# Mutating an antibody against an ASCH domain-containing protein

The target is an ASCH domain-containing protein from Nitrososphaerota.

Target sequence, whose residues carry no prefix: MLKCLSLRQPYAELVVDGRKIIETRRWNTNFRGKFLIHASKAIDKQSATLLNIDCSKLTKGAVMGLAFLYDVKKYTSKEDFLADKDKHFSINFSAPKYGFLLKGAKKLNKPIPMLGQLGFFDVYHPTFIYC

Starting antibody Fv, with heavy (H:) and light (L:) chains each numbered sequentially: VH: EVQLVQSGPELKKPGASVKVSCKASGYTIADYGTNWVRQAPGQGLEWMGWISIQLDELTYADDFKGRFVFSLDTSVSTAYLQISSLKAEDTAVYYCERMYGIPNWGQGTLVTVSS VL: DIQVTQSPSSLSASVGDRVTITCITSTDVKKQLNWYQQKPGKVPKLLISGASKLQPGVPSRFSGSGSGTDFTLTISSLQPEDVATYYCLQGVSSPLTFGQGTKVEIK

Modelled complex:
Amino acid sequence: MLKCLSLRQPYAELVVDGRKIIETRRWNTNFRGKFLIHASKAIDKQSATLLNIDCSKLTKGAVMGLAFLYDVKKYTSKEDFLADKDKHFSINFSAPKYGFLLKGAKKLNKPIPMLGQLGFFDVYHPTFIYC
Amino acid sequence: EVQLVQSGPELKKPGASVKVSCKASGYTIADYGTNWVRQAPGQGLEWMGWISIQLDELTYADDFKGRFVFSLDTSVSTAYLQISSLKAEDTAVYYCERMYGIPNWGQGTLVTVSS
Amino acid sequence: DIQVTQSPSSLSASVGDRVTITCITSTDVKKQLNWYQQKPGKVPKLLISGASKLQPGVPSRFSGSGSGTDFTLTISSLQPEDVATYYCLQGVSSPLTFGQGTKVEIK
């Protein structure tokens, strides 16, 4: 059973490239372990502009890699959050904020088309999701 | 064009081992998953499990844990099913199937286990 | 494990008849249900994915419907080449489970 997490671009690309090692969410999780990185069809345009990233050539609507969640950090202030800016690539702080600490990023050679879901979701048989 | 070509039929005695091959062409086998499905004579289809190198995944259905081993050799574009300590109830046609795209099935490999 | 109960186990119908095959799952599989056709002596062939998506090259007389736990494969006008055993497969939970199969014959 594989867990999967959906991220907007450009953040999915930054994770599978090993550049983004903290994924930020407004919710906590007890999950630890390997999970799939899914690039949603949605693009974070504000972040793409601020990071000067052209998302038009990036993968969308597909599983594009793996990562390993080893711990969760709770951010209690804007100062604590911005201290990790080079790890999460976010510029906006709104409480509550959690940082999912990632390692072992791997990018797939061939993305697997798939619909995303909210939160961590289970993936067993991707052929059922293909169009 | 995508093809999966399986090894020929096998006649074995109880207690022996068998290794079924499934050679893929028309795609990079390491980029896709491979299902294994069993069909005993006159019976229905039974999912055995799957292997995916790119997802770092190897899963067996409960009835196939132990004596059944999936493996993959990317240098020869071939998936393998090995069955050890063969029993008469292992007599079946064994199919491989590509995952993550348009499904394609191997032609099946009949394994017969008889005293 | 998700149990998949397929009915009927066999049926016999005339050319041109409407044929209906059902699958009922023990838990909600959303639309993660495929239909396969296996003609005598042949490998299985995917007909319908995701409950209702007809695969390329499959005749339009085949259709699928349902979601959740109740699913139907329909052949609107049975043809001689449709003699086969039909299987459904749930794909939401490991282990993946096939229905028992429905053998379709011509009277």

All structures and effects on binding here are computer predictions, not measurements.

1. The first mutant changes H:glutamine 54 to lysine, H:leucine 55 to proline and L:lysine 53 to leucine. In CDR-H2, H:Gln54 and H:Leu55 rest against Leu108 and make backbone hydrogen bonds to Lys106 and Lys34 respectively. H:Leu55 also touches Ile112, while L:Lys53 has no steady partner. The mutant comes out far behind the start in the prediction, with no reliable pose. Proline may distort the loop, and the added lysine may be repelled by the target's lysines.

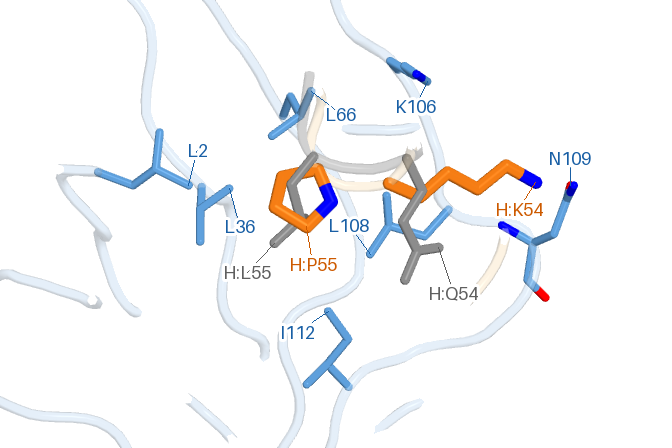
H:Leu55 to proline and H:Gln54 to lysine, overlaid on the earlier pose near Lys106, Leu108 and Ile112, with old side chains gray, new ones orange and target residues blue. The close-ups each come from a single predicted structure, whose polar contacts are dashed; the text goes by what most predictions agree on, which may be fewer bonds.

2. This mutant takes H:tyrosine 32 to tryptophan, H:leucine 55 to isoleucine and L:serine 94 to glutamine. H:Tyr32 hydrogen-bonds to Lys110, and L:Ser94 touches Tyr124. The combination is expected to reduce affinity. Tryptophan keeps touching Lys110 without the bond, and glutamine stays on Tyr124. Isoleucine reaches Leu2 and Leu36 but loses Ile112 and the Lys34 bond, so the missing hydrogen bonds may outweigh the new packing.

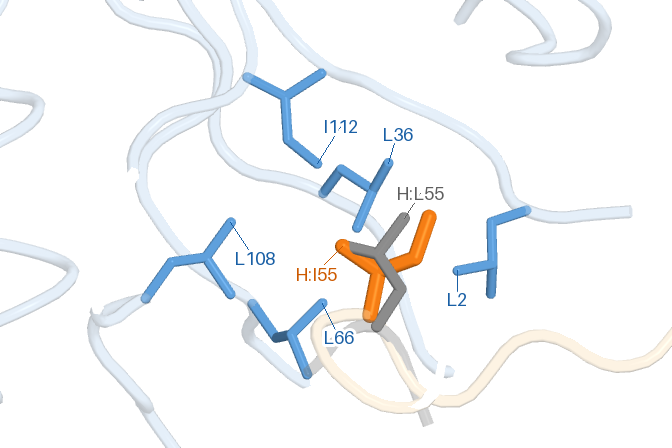
H:Leu55 to isoleucine beside Leu2, Leu36, Leu108 and Ile112.

3. Next come H:leucine 55 to glutamate, at the Leu108 contact, and L:glycine 91 to glutamate, where CDR-L3 grazes Tyr124, His125 and Phe128. Predicted affinity falls sharply, and no convincing pose emerges. Both mutations put charge beside nonpolar or aromatic side chains, where shedding water is probably costly.

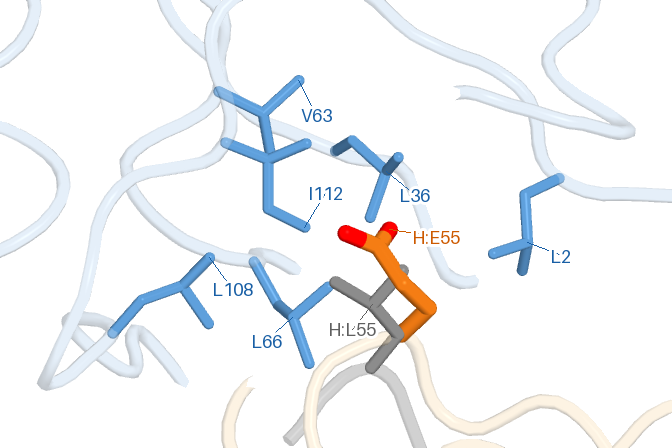
H:Leu55 to glutamate, overlaid on the earlier pose near Leu36, Leu108 and Ile112.

4. In CDR-H3, we change H:methionine 99 to threonine and H:tyrosine 100 to proline. H:Met99 lies against His125, Pro126 and Thr127, and H:Tyr100 against Ile112 and Pro126. The pair comes out ahead in the prediction and becomes the best design so far. Both new residues touch Pro126, and threonine hydrogen-bonds to Thr127 and the backbone of Pro126 and Thr127. A small hydroxyl-bearing side chain plausibly suits this loop's exposed polar groups, though proline may contribute too.

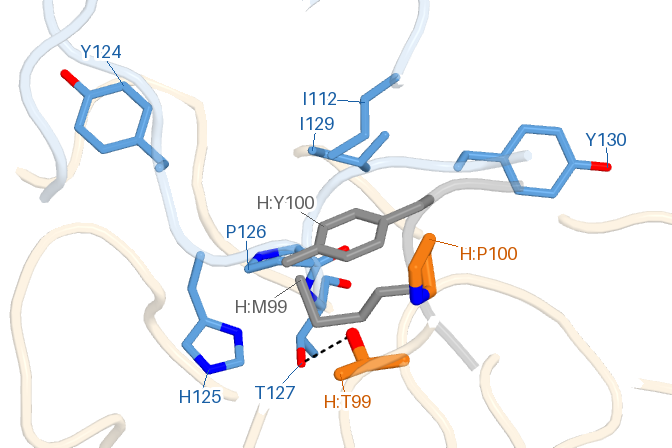
H:Met99 to threonine and H:Tyr100 to proline beside Ile112, His125, Pro126 and Thr127.

5. This mutant combines H:aspartate 31 to glutamate, H:leucine 55 to phenylalanine, L:glutamine 32 to tyrosine and L:asparagine 34 to lysine. H:Asp31 touches Lys110 and H:Leu55 touches Leu108. Both light-chain residues meet Phe128, with L:Gln32 also on Tyr124 and L:Asn34 bonded to Thr127's backbone. Affinity is expected to drop steeply. The light-chain contacts persist, but glutamate moves to Asn109 and phenylalanine to Ile112 and Pro126. New backbone bonds elsewhere apparently cannot offset the lost heavy-chain bonds to Lys110.

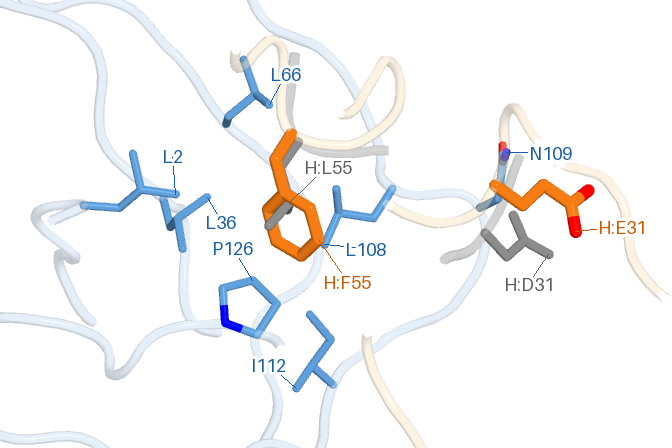
H:Leu55 to phenylalanine and H:Asp31 to glutamate near Leu108, Asn109, Ile112 and Pro126.

6. Here the mutations are H:isoleucine 102 to valine, at a position without steady target contact, and L:leucine 96 to arginine, which replaces a partner of His125. The prediction puts this mutant behind. Neither new residue holds a target contact, and L:Gln32 leaves Tyr124. A long, charged arginine is probably a poor substitute for leucine against the histidine ring.

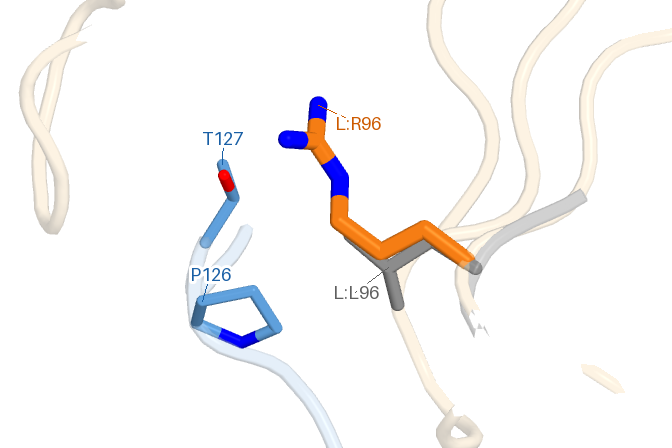
L:Leu96 to arginine near Pro126 and Thr127, with the earlier binder overlaid on the new pose.

7. We now try H:proline 100 to tyrosine, H:glycine 101 to lysine, L:glutamine 32 to valine and L:valine 92 to phenylalanine. H:Pro100 touches Pro126, H:Gly101 skims Ile129, both light-chain residues meet Tyr124, and L:Gln32 also meets Phe128. The set is expected to enhance affinity and is carried forward. The restored tyrosine packs against Ile112 and Ile129 and forms a backbone bond with Pro126, while lysine makes only glancing contact. Valine keeps both aromatic partners, and phenylalanine adds Met1. Broader hydrophobic packing is a likely explanation, though no single mutation can be credited.

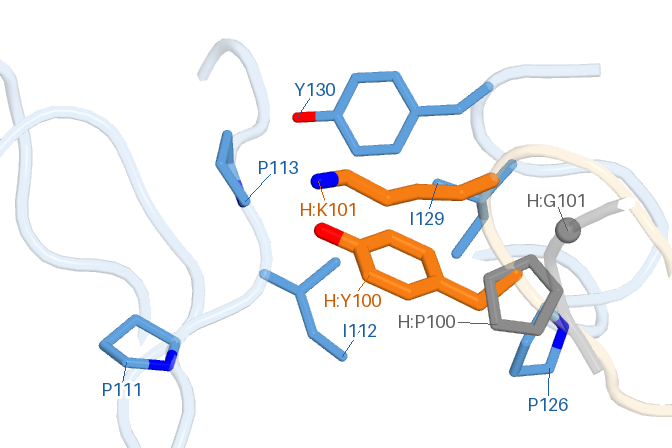
H:Pro100 to tyrosine and H:Gly101 to lysine beside Ile112, Pro126, Ile129 and Tyr130.

8. This mutant changes H:aspartate 56 to tryptophan and L:valine 32 to tyrosine. H:Asp56 forms a salt bridge with Lys106 and a backbone bond to Lys34, while L:Val32 touches Tyr124 and Phe128. It comes out well behind in the prediction. Tryptophan keeps the backbone bond but cannot form the salt bridge, and tyrosine loses Tyr124. Removing an acid from beside the lysines probably hurts.

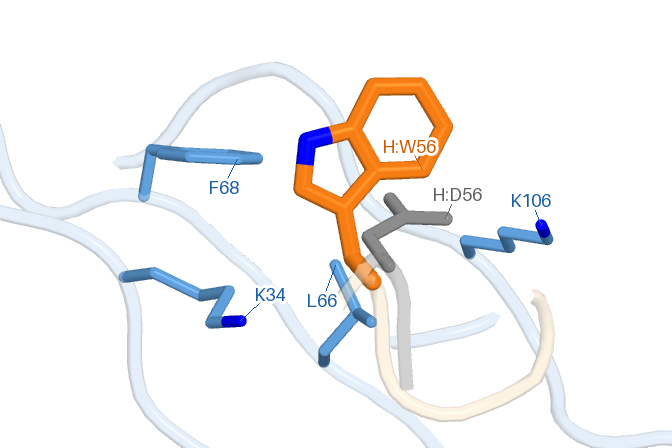
H:Asp56 to tryptophan near Lys34, Leu66 and Lys106.

9. Next are H:tyrosine 32 to aspartate, H:tryptophan 50 to tyrosine, H:aspartate 56 to valine and L:valine 32 to tryptophan. The old residues engage, respectively, Lys110, His125 and Pro126, Lys34 and Lys106, and Tyr124 and Phe128. A large reduction in affinity is expected. The Lys106 salt bridge disappears again, H:Asp32 finds no partner, H:Tyr50 packs without bonding to His125, and L:Trp32 loses Phe128. These losses may well add up.

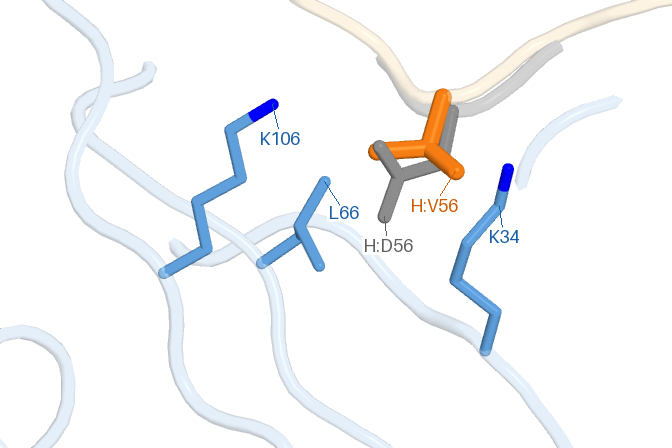
H:Asp56 to valine beside Lys34, Leu66 and Lys106.

10. Here we make H:tyrosine 32 to tryptophan, H:isoleucine 53 to valine, L:valine 32 to proline and L:glycine 91 to glutamine. H:Tyr32 touches Lys110, H:Ile53's backbone bonds to Lys106, and the light-chain pair borders Tyr124 and Phe128. The prediction leaves this mutant far behind. Those contacts largely survive, with glutamine now against Phe128, but H:Thr99 loses Pro126 and H:Tyr100 loses Ile112. A side chain at L:91 may crowd the target loop, although the contacts give no clear answer.

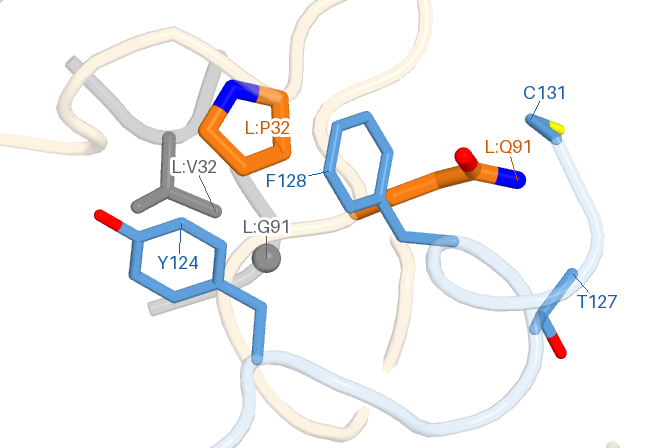
L:Gly91 to glutamine and L:Val32 to proline near Tyr124, Thr127 and Phe128.

11. This mutant takes H:glutamine 54 to tryptophan, H:threonine 99 to histidine, L:leucine 33 to tryptophan and L:lysine 53 to aspartate. The heavy-chain residues touch Leu108 and Pro126 respectively, while the light-chain ones brush Phe128 and Cys131. Expected affinity is much lower, and the pose is too uncertain to read. The added rings may not fit, particularly at L:33, which normally points into the antibody's core.

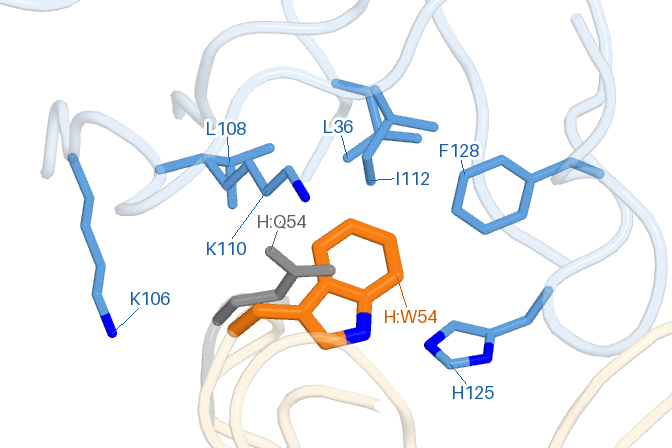
H:Gln54 to tryptophan near Lys106, Leu108 and Lys110.

12. We change H:asparagine 35 to glutamine, H:lysine 101 to isoleucine, L:serine 49 to tryptophan and L:leucine 96 to asparagine. H:Asn35 bonds to Thr127, H:Lys101 grazes the target's tail, framework residue L:Ser49 has no steady partner, and L:Leu96 touches His125 and Phe128. The mutant trails badly in the prediction. Isoleucine picks up Tyr130, but glutamine and tryptophan hold no contact, and asparagine only skims His125. The lost Thr127 bond and Phe128 packing are likely costs.

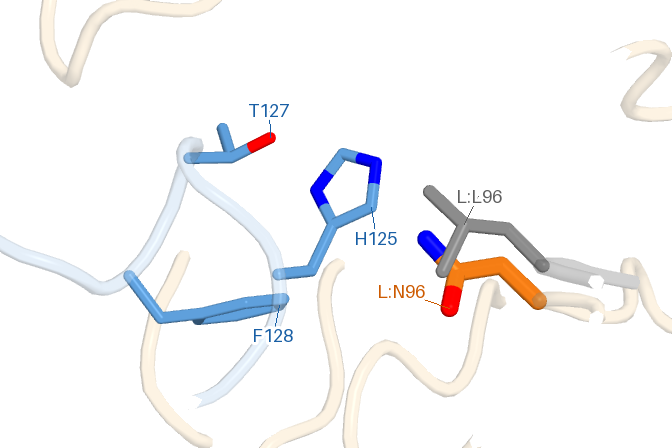
L:Leu96 to asparagine beside His125, Thr127 and Phe128.

13. The next mutant combines H:asparagine 35 to serine, H:tryptophan 50 to tyrosine, H:tyrosine 100 to glutamate and L:valine 32 to isoleucine. The old residues' partners include, respectively, Thr127, His125, Ile112 and Ile129, and Tyr124 and Phe128. These mutations are expected to reduce affinity. Isoleucine keeps its contacts, but the bonds from H:35 to Thr127 and H:50 to His125 vanish. Glutamate turns to Pro126 and Tyr130, presumably because its charge suits the target's isoleucines poorly.

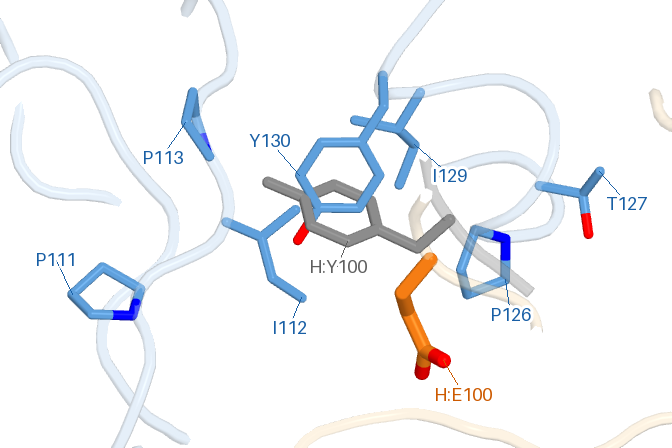
H:Tyr100 to glutamate near Ile112, Pro126, Ile129 and Tyr130.

14. Here we try H:serine 52 to aspartate, H:isoleucine 102 to proline and H:proline 103 to phenylalanine, none replacing a steady target contact. The mutant comes out ahead in the prediction and takes over as the best design so far. Only phenylalanine touches the target, at Thr127. Elsewhere, H:Asn35 replaces H:Trp50 in bonding to His125, and H:Asp31 and H:Gln54 bond to Asn109. The extra packing may help, as may a reshaped CDR-H3 or more negative charge toward the target's lysines.

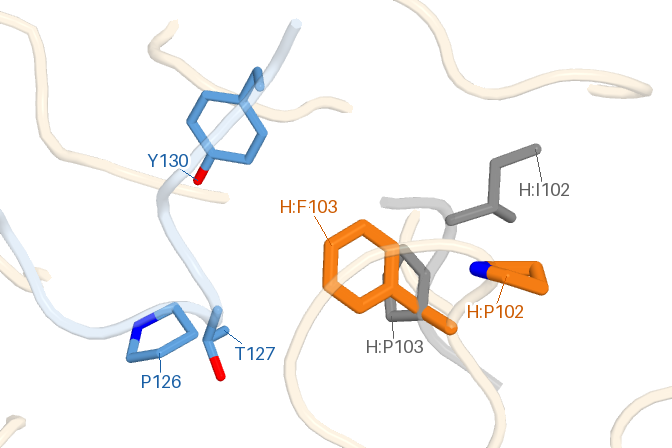
H:Pro103 to phenylalanine and H:Ile102 to proline near Pro126, Thr127 and Tyr130.

15. This mutant makes H:aspartate 31 to glutamate, H:leucine 55 to isoleucine, H:phenylalanine 103 to methionine and L:leucine 96 to alanine. The old residues engage, respectively, Asn109 and Lys110, Lys34 and Leu108, Thr127, and His125 and Phe128. Predicted affinity drops substantially. Isoleucine again reaches Leu2 and Leu36, but glutamate loses the Asn109 bond, methionine leaves Thr127 and alanine loses Phe128. A looser hold on the target's C-terminal loop is a plausible cause.

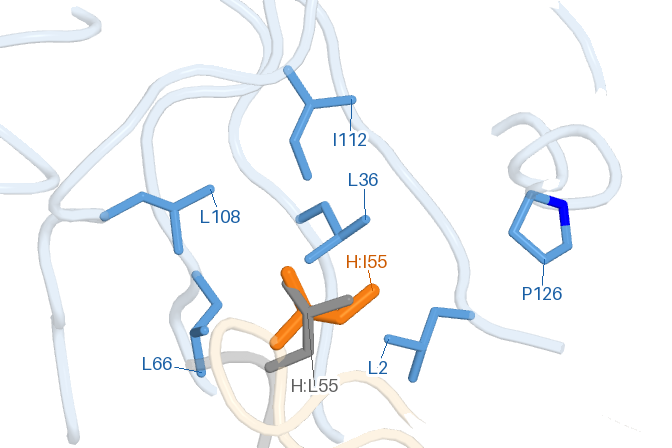
H:Leu55 to isoleucine beside Leu2, Leu36, Leu66 and Leu108.

16. We change H:aspartate 52 to asparagine, H:threonine 99 to phenylalanine and H:lysine 101 to glycine. H:Asp52 has no steady partner, H:Thr99 rests on His125, and H:Lys101 brushes Cys131. The mutant lands far behind in the prediction, without a dependable pose. As with histidine earlier, a rigid ring at H:99 may be too bulky, though the accompanying mutations could also be responsible.

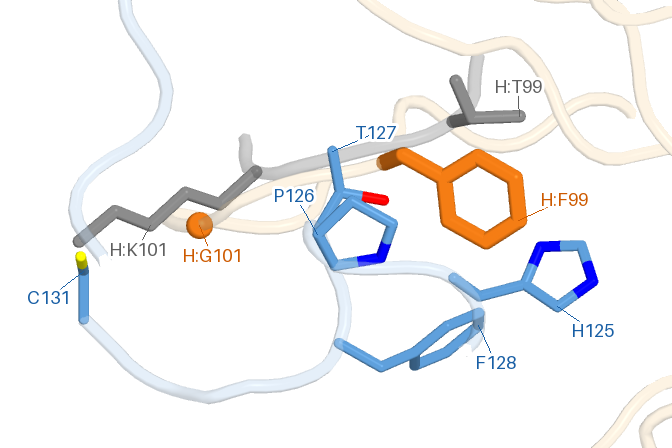
H:Thr99 to phenylalanine and H:Lys101 to glycine near His125, Pro126, Thr127 and Cys131.

The best design overall is mutant 14, which has a confidently modelled interface and is expected to bind far better than the start. It carries H:Asp52, H:Thr99, H:Lys101, H:Pro102, H:Phe103, L:Val32 and L:Phe92, with H:Tyr100 restored.

Final sequence: VH: EVQLVQSGPELKKPGASVKVSCKASGYTIADYGTNWVRQAPGQGLEWMGWIDIQLDELTYADDFKGRFVFSLDTSVSTAYLQISSLKAEDTAVYYCERTYKPFNWGQGTLVTVSS VL: DIQVTQSPSSLSASVGDRVTITCITSTDVKKVLNWYQQKPGKVPKLLISGASKLQPGVPSRFSGSGSGTDFTLTISSLQPEDVATYYCLQGFSSPLTFGQGTKVEIK

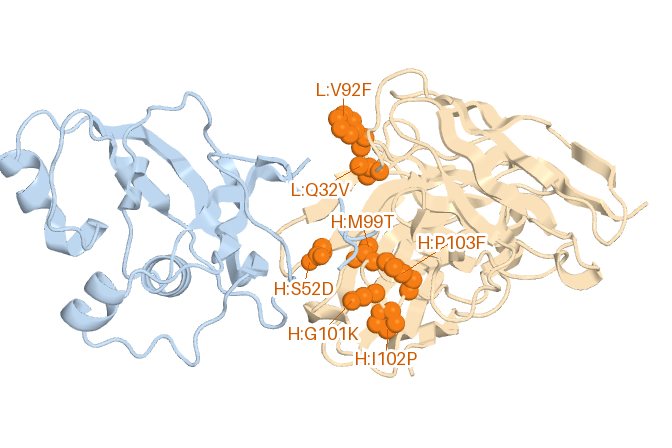
The final complex, with the target pale blue, the binder pale orange and side chains that differ from the start as orange spheres.

Because every mutant combines several mutations, preferences at single positions remain inferences. Along the target's strands and neighboring loop, the predictions favor acids at H:56 and H:57 for Lys106 and Lys34, leucine at H:55 against Leu108, and intact CDR-H2 backbone bonds. H:Asp31, H:Tyr32 and H:Gln54 cover Asn109 and Lys110.

On the C-terminal loop, the predictions favor compact polar residues, H:Asn35 and H:Thr99, near His125 and Thr127. Around them go aromatics: H:Trp50 on His125 and Pro126, H:Tyr100 on Ile112 and Ile129, H:Phe103 on Thr127 and L:Phe92 on Tyr124. Medium-sized nonpolar residues, L:Val32, L:Leu89 and L:Leu96, suit Phe128.

The predictions argue against replacing H:Leu55, L:Gly91 or L:Leu96, removing the acid at H:56, and putting aromatic rings at H:99 or L:32.